User: A tryptophan near the N terminus marks this site on the Crocodylidpoxvirus sulfhydryl oxidase. How does an 84-residue minibinder sit there?

Target: MDPRYWGRGFWALIFALIYKYRHDVEACKQRVRNVVELMPCFECREHALEAMTDNNVMSSKDVNYVFYFFVGLHNALERDGSPRVISLERVTPPLER

Starting binder: DDDEEFDKEILEGIIAIILFKAKKEAGDDDDDEEEIVELAKEAAKAAKNIEEAIEKVDEIAEKFGLPTELVDKLAEKVIKKIGQ

Predicted complex (target, then binder):
Amino acid sequence: MDPRYWGRGFWALIFALIYKYRHDVEACKQRVRNVVELMPCFECREHALEAMTDNNVMSSKDVNYVFYFFVGLHNALERDGSPRVISLERVTPPLER
Amino acid sequence: DDDEEFDKEILEGIIAIILFKAKKEAGDDDDDEEEIVELAKEAAKAAKNIEEAIEKVDEIAEKFGLPTELVDKLAEKVIKKIGQ
């Protein structure tokens, strides 16, 4: 199944949960991992879980790190020049002073 | 991009995940994904909470011939996973 059909909603949910739980990094990490485990595409799900493991997402104590990890994962799944690529210069991380 | 209602986007995501998981598990190869996405967006705009969104999932699933018992089981799974 082409992720274009469910991906917009999936990423919206991921980022909304990161912002909602930005003050509780342990809840944040568990909620977004649960959403990754719900991906309809098996290969997509395996790739995302492997990336989370390789980047030690679940051991992070920094919700901004979790946010930037998912920005990077999102962008890695887009093609170069895609209008959906998120500019790191234009995003506001969930915790700024 | 001009809409900042995270709750609508959360509800859209929940609806889409349930419907497309059900479509995959039912082996439904019909070429109707774009129609399902548009109805998920409209349902998310109308729903005020997760419970209303799940009710609208059943309406959409029935329209596209997705098995209601499968959809209900997946909806329960999704709600538990998101709430944990």

Expert: All structures and outcomes here are computed, and none has been checked by experiment. Binder helix 1 lays F6 and I10 against target A16, while its F20 meets that tryptophan, W6. Helix 2 covers target Y5, and helix 4 reaches target L13, N34 and L38.

User: Quick check on F6L in the binder: gain, loss, or wash?

Expert: A predicted wash, so the starting design stays. Leucine rests against target A16 as phenylalanine does, suggesting that this contact needs no aromatic ring.

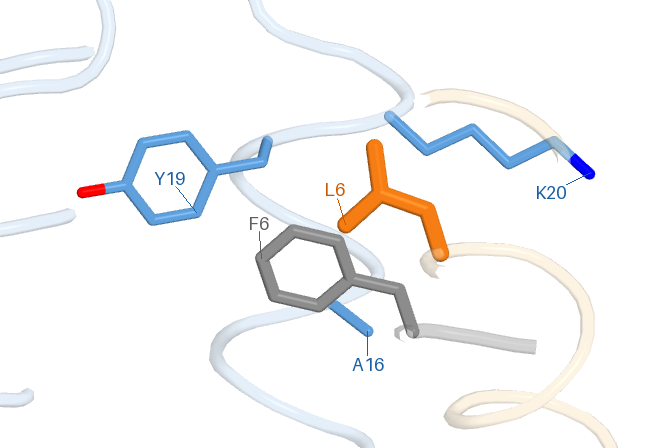
Binder F6L beside target A16, Y19 and K20, with the old side chain gray, the new one orange and target residues blue. In every panel, a dashed line is a polar contact in that particular model; some don't hold up in repeat predictions, and the text doesn't count them.

User: Report the expected outcome of F20V.

Expert: Binding is likely much impaired, and F20 stays. Its ring lies against target M1, Y5, W6 and P40, whereas the valine design cannot be placed reliably. A short, branched side chain probably cannot span that patch.

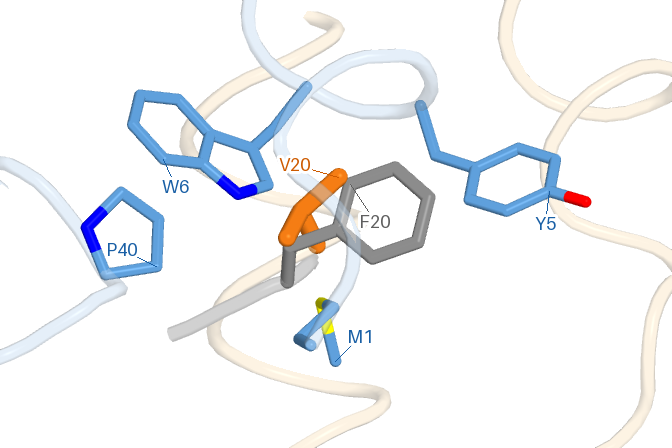
Binder F20V with target M1, Y5, W6 and P40.

User: How does binding shift, if at all, with E34P?

Expert: It holds level in the prediction, so E34 remains. Proline keeps this helix 2 position against target Y5, though binder F6 loses touch with target A16. The carboxylate seems dispensable here.

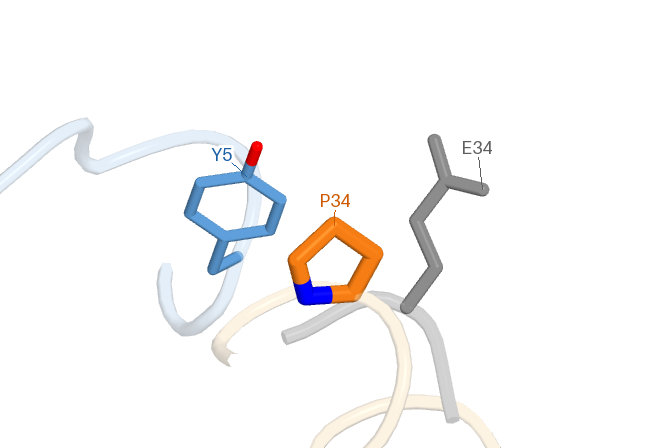
Binder E34P next to target Y5.

User: Does E9N make a better or a worse binder?

Expert: A better one, as predicted, and it becomes the best design so far. On helix 1, glutamate only grazes target G9 and A12, while asparagine settles against A12. Binder K77 also gains contact with target L38. A shorter, neutral side chain may suit that small, uncharged surface.

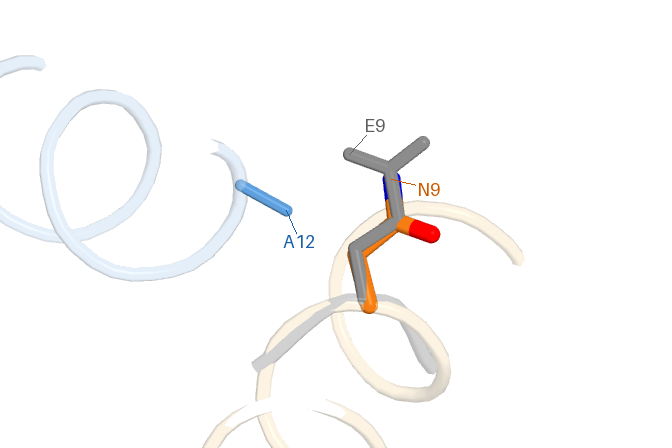
Binder E9N next to target A12.

User: Now F6L with N9 in place: gain, loss, or wash?

Expert: A predicted gain, and L6 is carried forward. In this background phenylalanine merely brushes target K20, but leucine meets target A16, Y19 and K20. Binder D7 gains a salt bridge to target K20, and binder I10 and K24 reach target L17 and P40 respectively, though binder I82 loses its backbone hydrogen bond to target R31. A replacement's value evidently can depend on its neighbors.

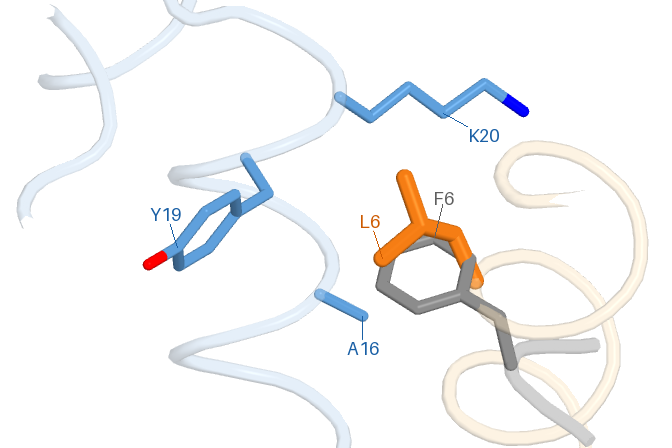
Binder F6L with target A16, Y19 and K20.

User: Report the expected outcome of I82D against the best design so far.

Expert: Likely severely impaired, so it is dropped. The helix 4 isoleucine lightly touches target L13, R31, V35 and L38, and with aspartate no dependable binding arrangement emerges. Placing a charge among mostly nonpolar groups is probably costly.

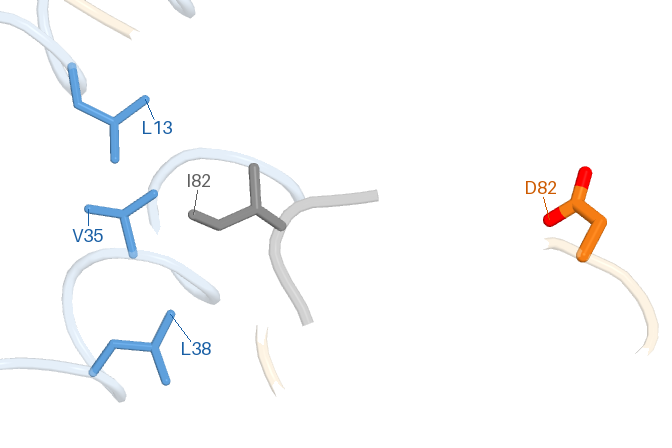
Binder I82D, laid onto the earlier design's pose, with target L13, V35 and L38.

User: Does binding shift with D7F?

Expert: It shifts sharply downward in the prediction, and D7 stays. Aspartate on helix 1 pairs with target K20, while the phenylalanine design has no trustworthy placement. The lost charge pair, the added bulk or both could be responsible.

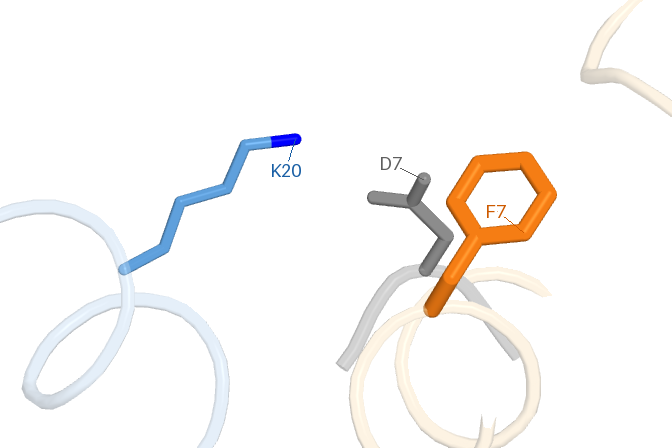
Binder D7F, overlaid on the earlier design's pose, with target K20.

User: Is the binder better or worse with F20W?

Expert: Far worse, by prediction, so phenylalanine remains. Tryptophan keeps target M1 and W6 but trades Y5 for P40. Binder E12 loses its salt bridge to target R8, and binder K23 leaves target M1. With valine also faring badly, this patch appears selective for size and shape.

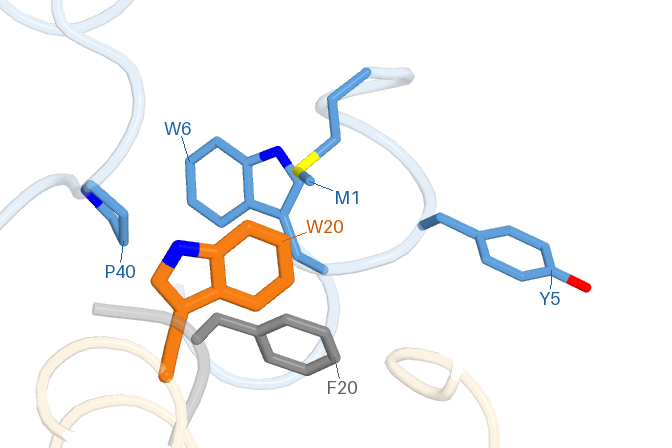
Binder F20W among target M1, Y5, W6 and P40.

User: Quick check on I10V: gain, loss, or wash?

Expert: A large predicted loss, and I10 is retained. Isoleucine spans target L13, A16 and L17, but valine reaches only L13. Binder L6 also comes away from target Y19 and K20, and binder D7 loses its salt bridge. That extra carbon may help seat this whole end of helix 1.

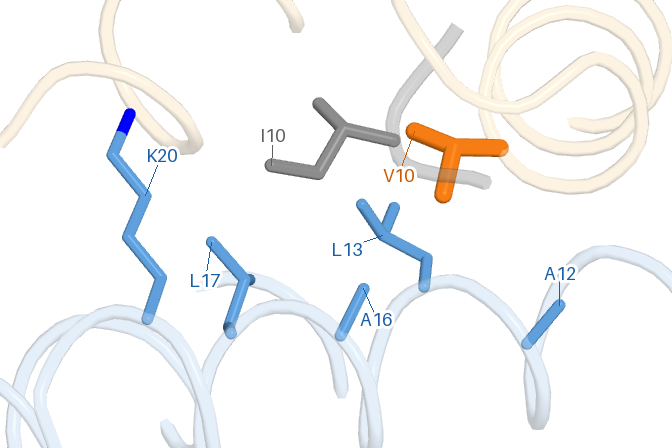
Binder I10V with target A12, L13, A16, L17 and K20.

User: Give the expected outcome of E34D.

Expert: Likely comparable, leaving the best design so far unchanged. The shorter aspartate nearly loses contact with target Y5, while binder I82 regains its backbone hydrogen bond to target R31. As with proline, position 34 looks tolerant.

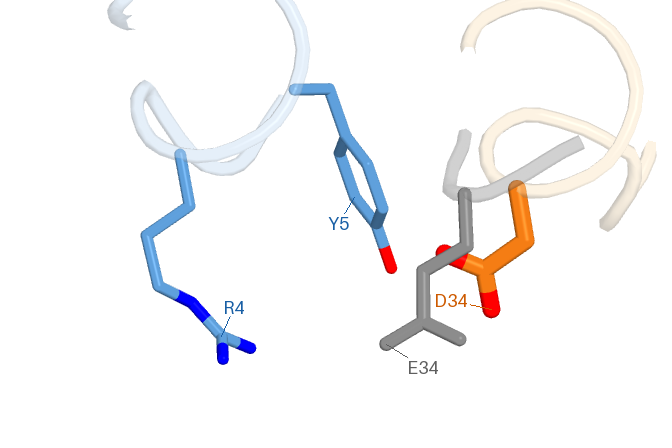
Binder E34D beside target R4 and Y5.

User: Which way, if any, does K21W shift binding?

Expert: Steeply downward, as modelled, so K21 stays. Both helix 1 residues hydrogen-bond to the backbone of target L38 and lie against L38 and P40. Tryptophan even removes a positive charge near target R45, so the local contacts don't explain the result. Losses elsewhere may matter: binder E12 parts from target R8, and binder K24 from target P40.

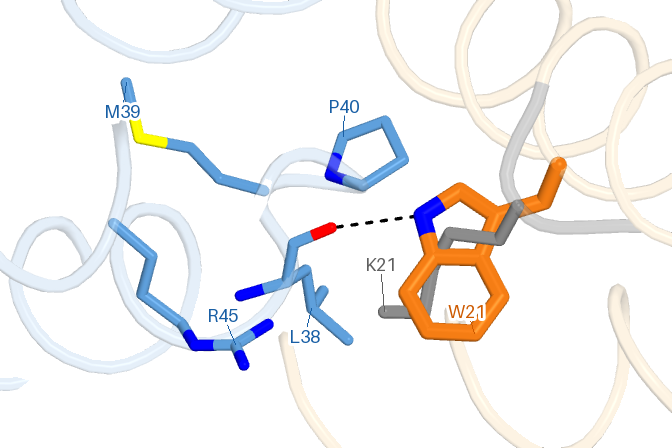
Binder K21W with target L38, M39, P40 and R45.

User: Do V37A and I82V together make a better or a worse binder?

Expert: A better one in the prediction, and both are carried forward. Alanine on helix 2 keeps the contact with target Y5, and V82 nestles against target L13, which isoleucine only skims. Binder F20 regains target P40 and binder Q84 makes a backbone hydrogen bond to target N34, while binder E12 exchanges its salt bridge for contact with target G9. Smaller side chains may let the helices settle, but neither replacement can be credited alone.

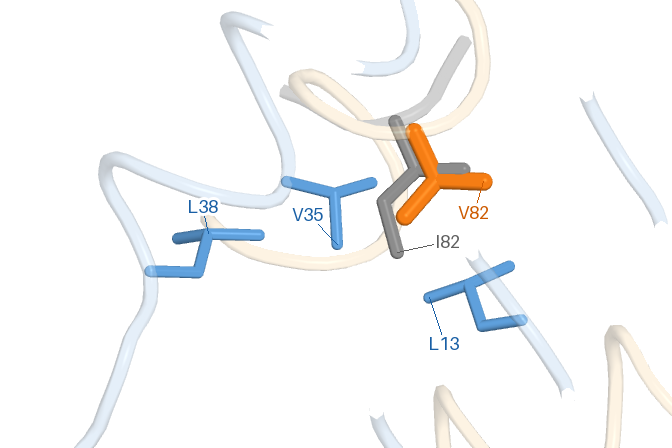
Binder I82V with target L13, V35 and L38.

User: K21R with Q84Y: gain, loss, or wash?

Expert: A predicted wash, so neither is kept. Arginine adds a hydrogen bond to the backbone of target E37 but still sits near the positive target R45. At the binder's tail, tyrosine gives up the bond to target N34 and only grazes target R31. Binder E12 recovers its salt bridge. The replacements may offset each other, or each may matter little.

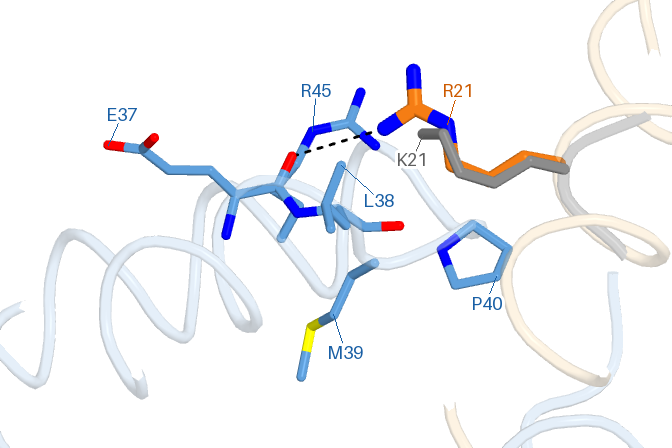
Binder K21R with target E37, L38, M39, P40 and R45.

User: Report the expected outcome of A16G in the binder.

Expert: Likely improved, making this the best design so far. The helix 1 alanine has only glancing contact with target W6 and G9, and glycine has no lasting contact at all. However, binder I17 now reaches target F10, binder K24 meets target M1, and binder A37 meets target R8. Removing the methyl group may let the surfaces approach, outweighing glycine's usual cost in a helix.

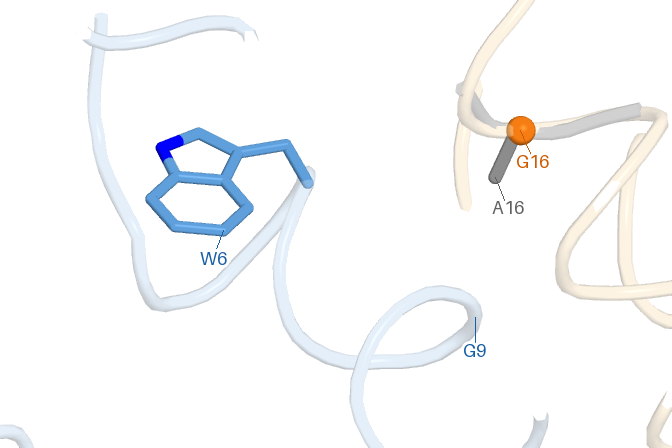
Binder A16G opposite target W6 and G9.

User: How does binding shift, if at all, with G83L?

Expert: No real shift is predicted, and G83 stays. Either residue at this end of helix 4 makes a backbone hydrogen bond to target R31, which may be why the side chain matters little. Binder V82 gains a similar bond, while binder Q84 loses its bond to target N34.

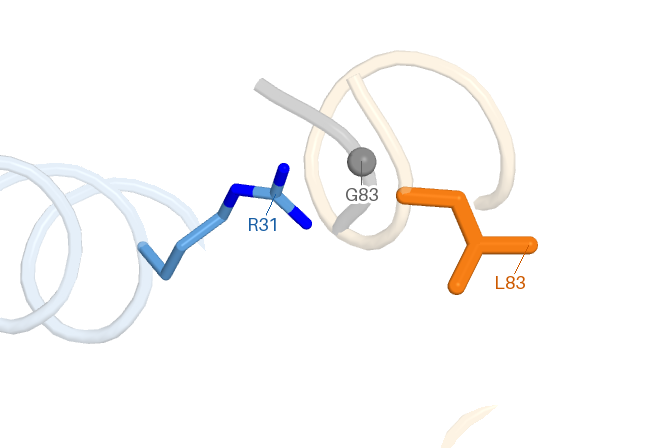
Binder G83L beside target R31.

User: Does E33R give a better or a worse binder?

Expert: A much worse one, as computed, so E33 is retained. The helix 2 glutamate lies against target M1 and Y5 and hydrogen-bonds to the backbone of target D2. Arginine keeps only Y5, and binder K24 and A37 lose target M1 and R8 respectively. The target's N terminus probably favors a hydrogen-bond acceptor here, which arginine's side chain cannot supply.

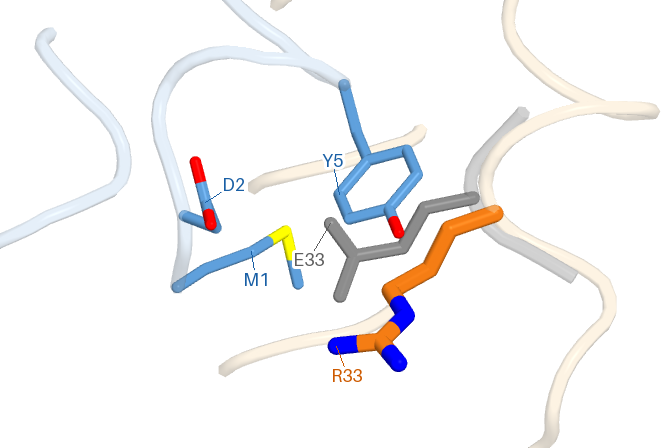
Binder E33R with target M1, D2 and Y5.

User: Which design is best overall?

Expert: The one carrying F6L, E9N, A16G, V37A and I82V. It is predicted to bind far better than the start, with a confidently modelled interface.

Final binder: DDDEELDKNILEGIIGIILFKAKKEAGDDDDDEEEIAELAKEAAKAAKNIEEAIEKVDEIAEKFGLPTELVDKLAEKVIKKVGQ

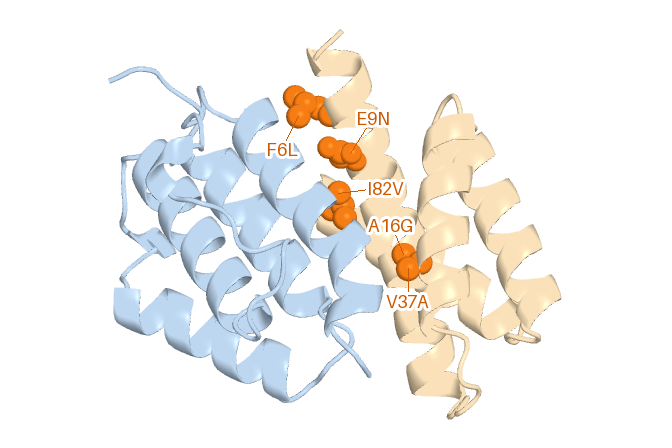
The final complex, with the target pale blue, the binder pale orange and side chains that differ from the start as orange spheres.

User: What does this target want from a binder?

Expert: The predictions favor closely fitted nonpolar side chains on helix 1: phenylalanine at 20 against target M1, Y5, W6 and P40, and isoleucine at 10 across target L13, A16 and L17. They also favor asparagine at binder position 9, leucine at 6 once that asparagine is present, glycine at 16, and the smaller A37 and V82 taken together.

Polar contacts appear to support this core, with binder E33 bonding to the backbone of target D2 and binder K21 to that of target L38. Binder V78 and K81 also cover L38, though no replacement tests them.

The predictions argue against valine or tryptophan at binder position 20, valine at 10, bulky aromatics at 7 or 21, aspartate at 82 and a charge reversal at 33. Positions 34 and 83 tolerate the replacements tried, with no predicted gain.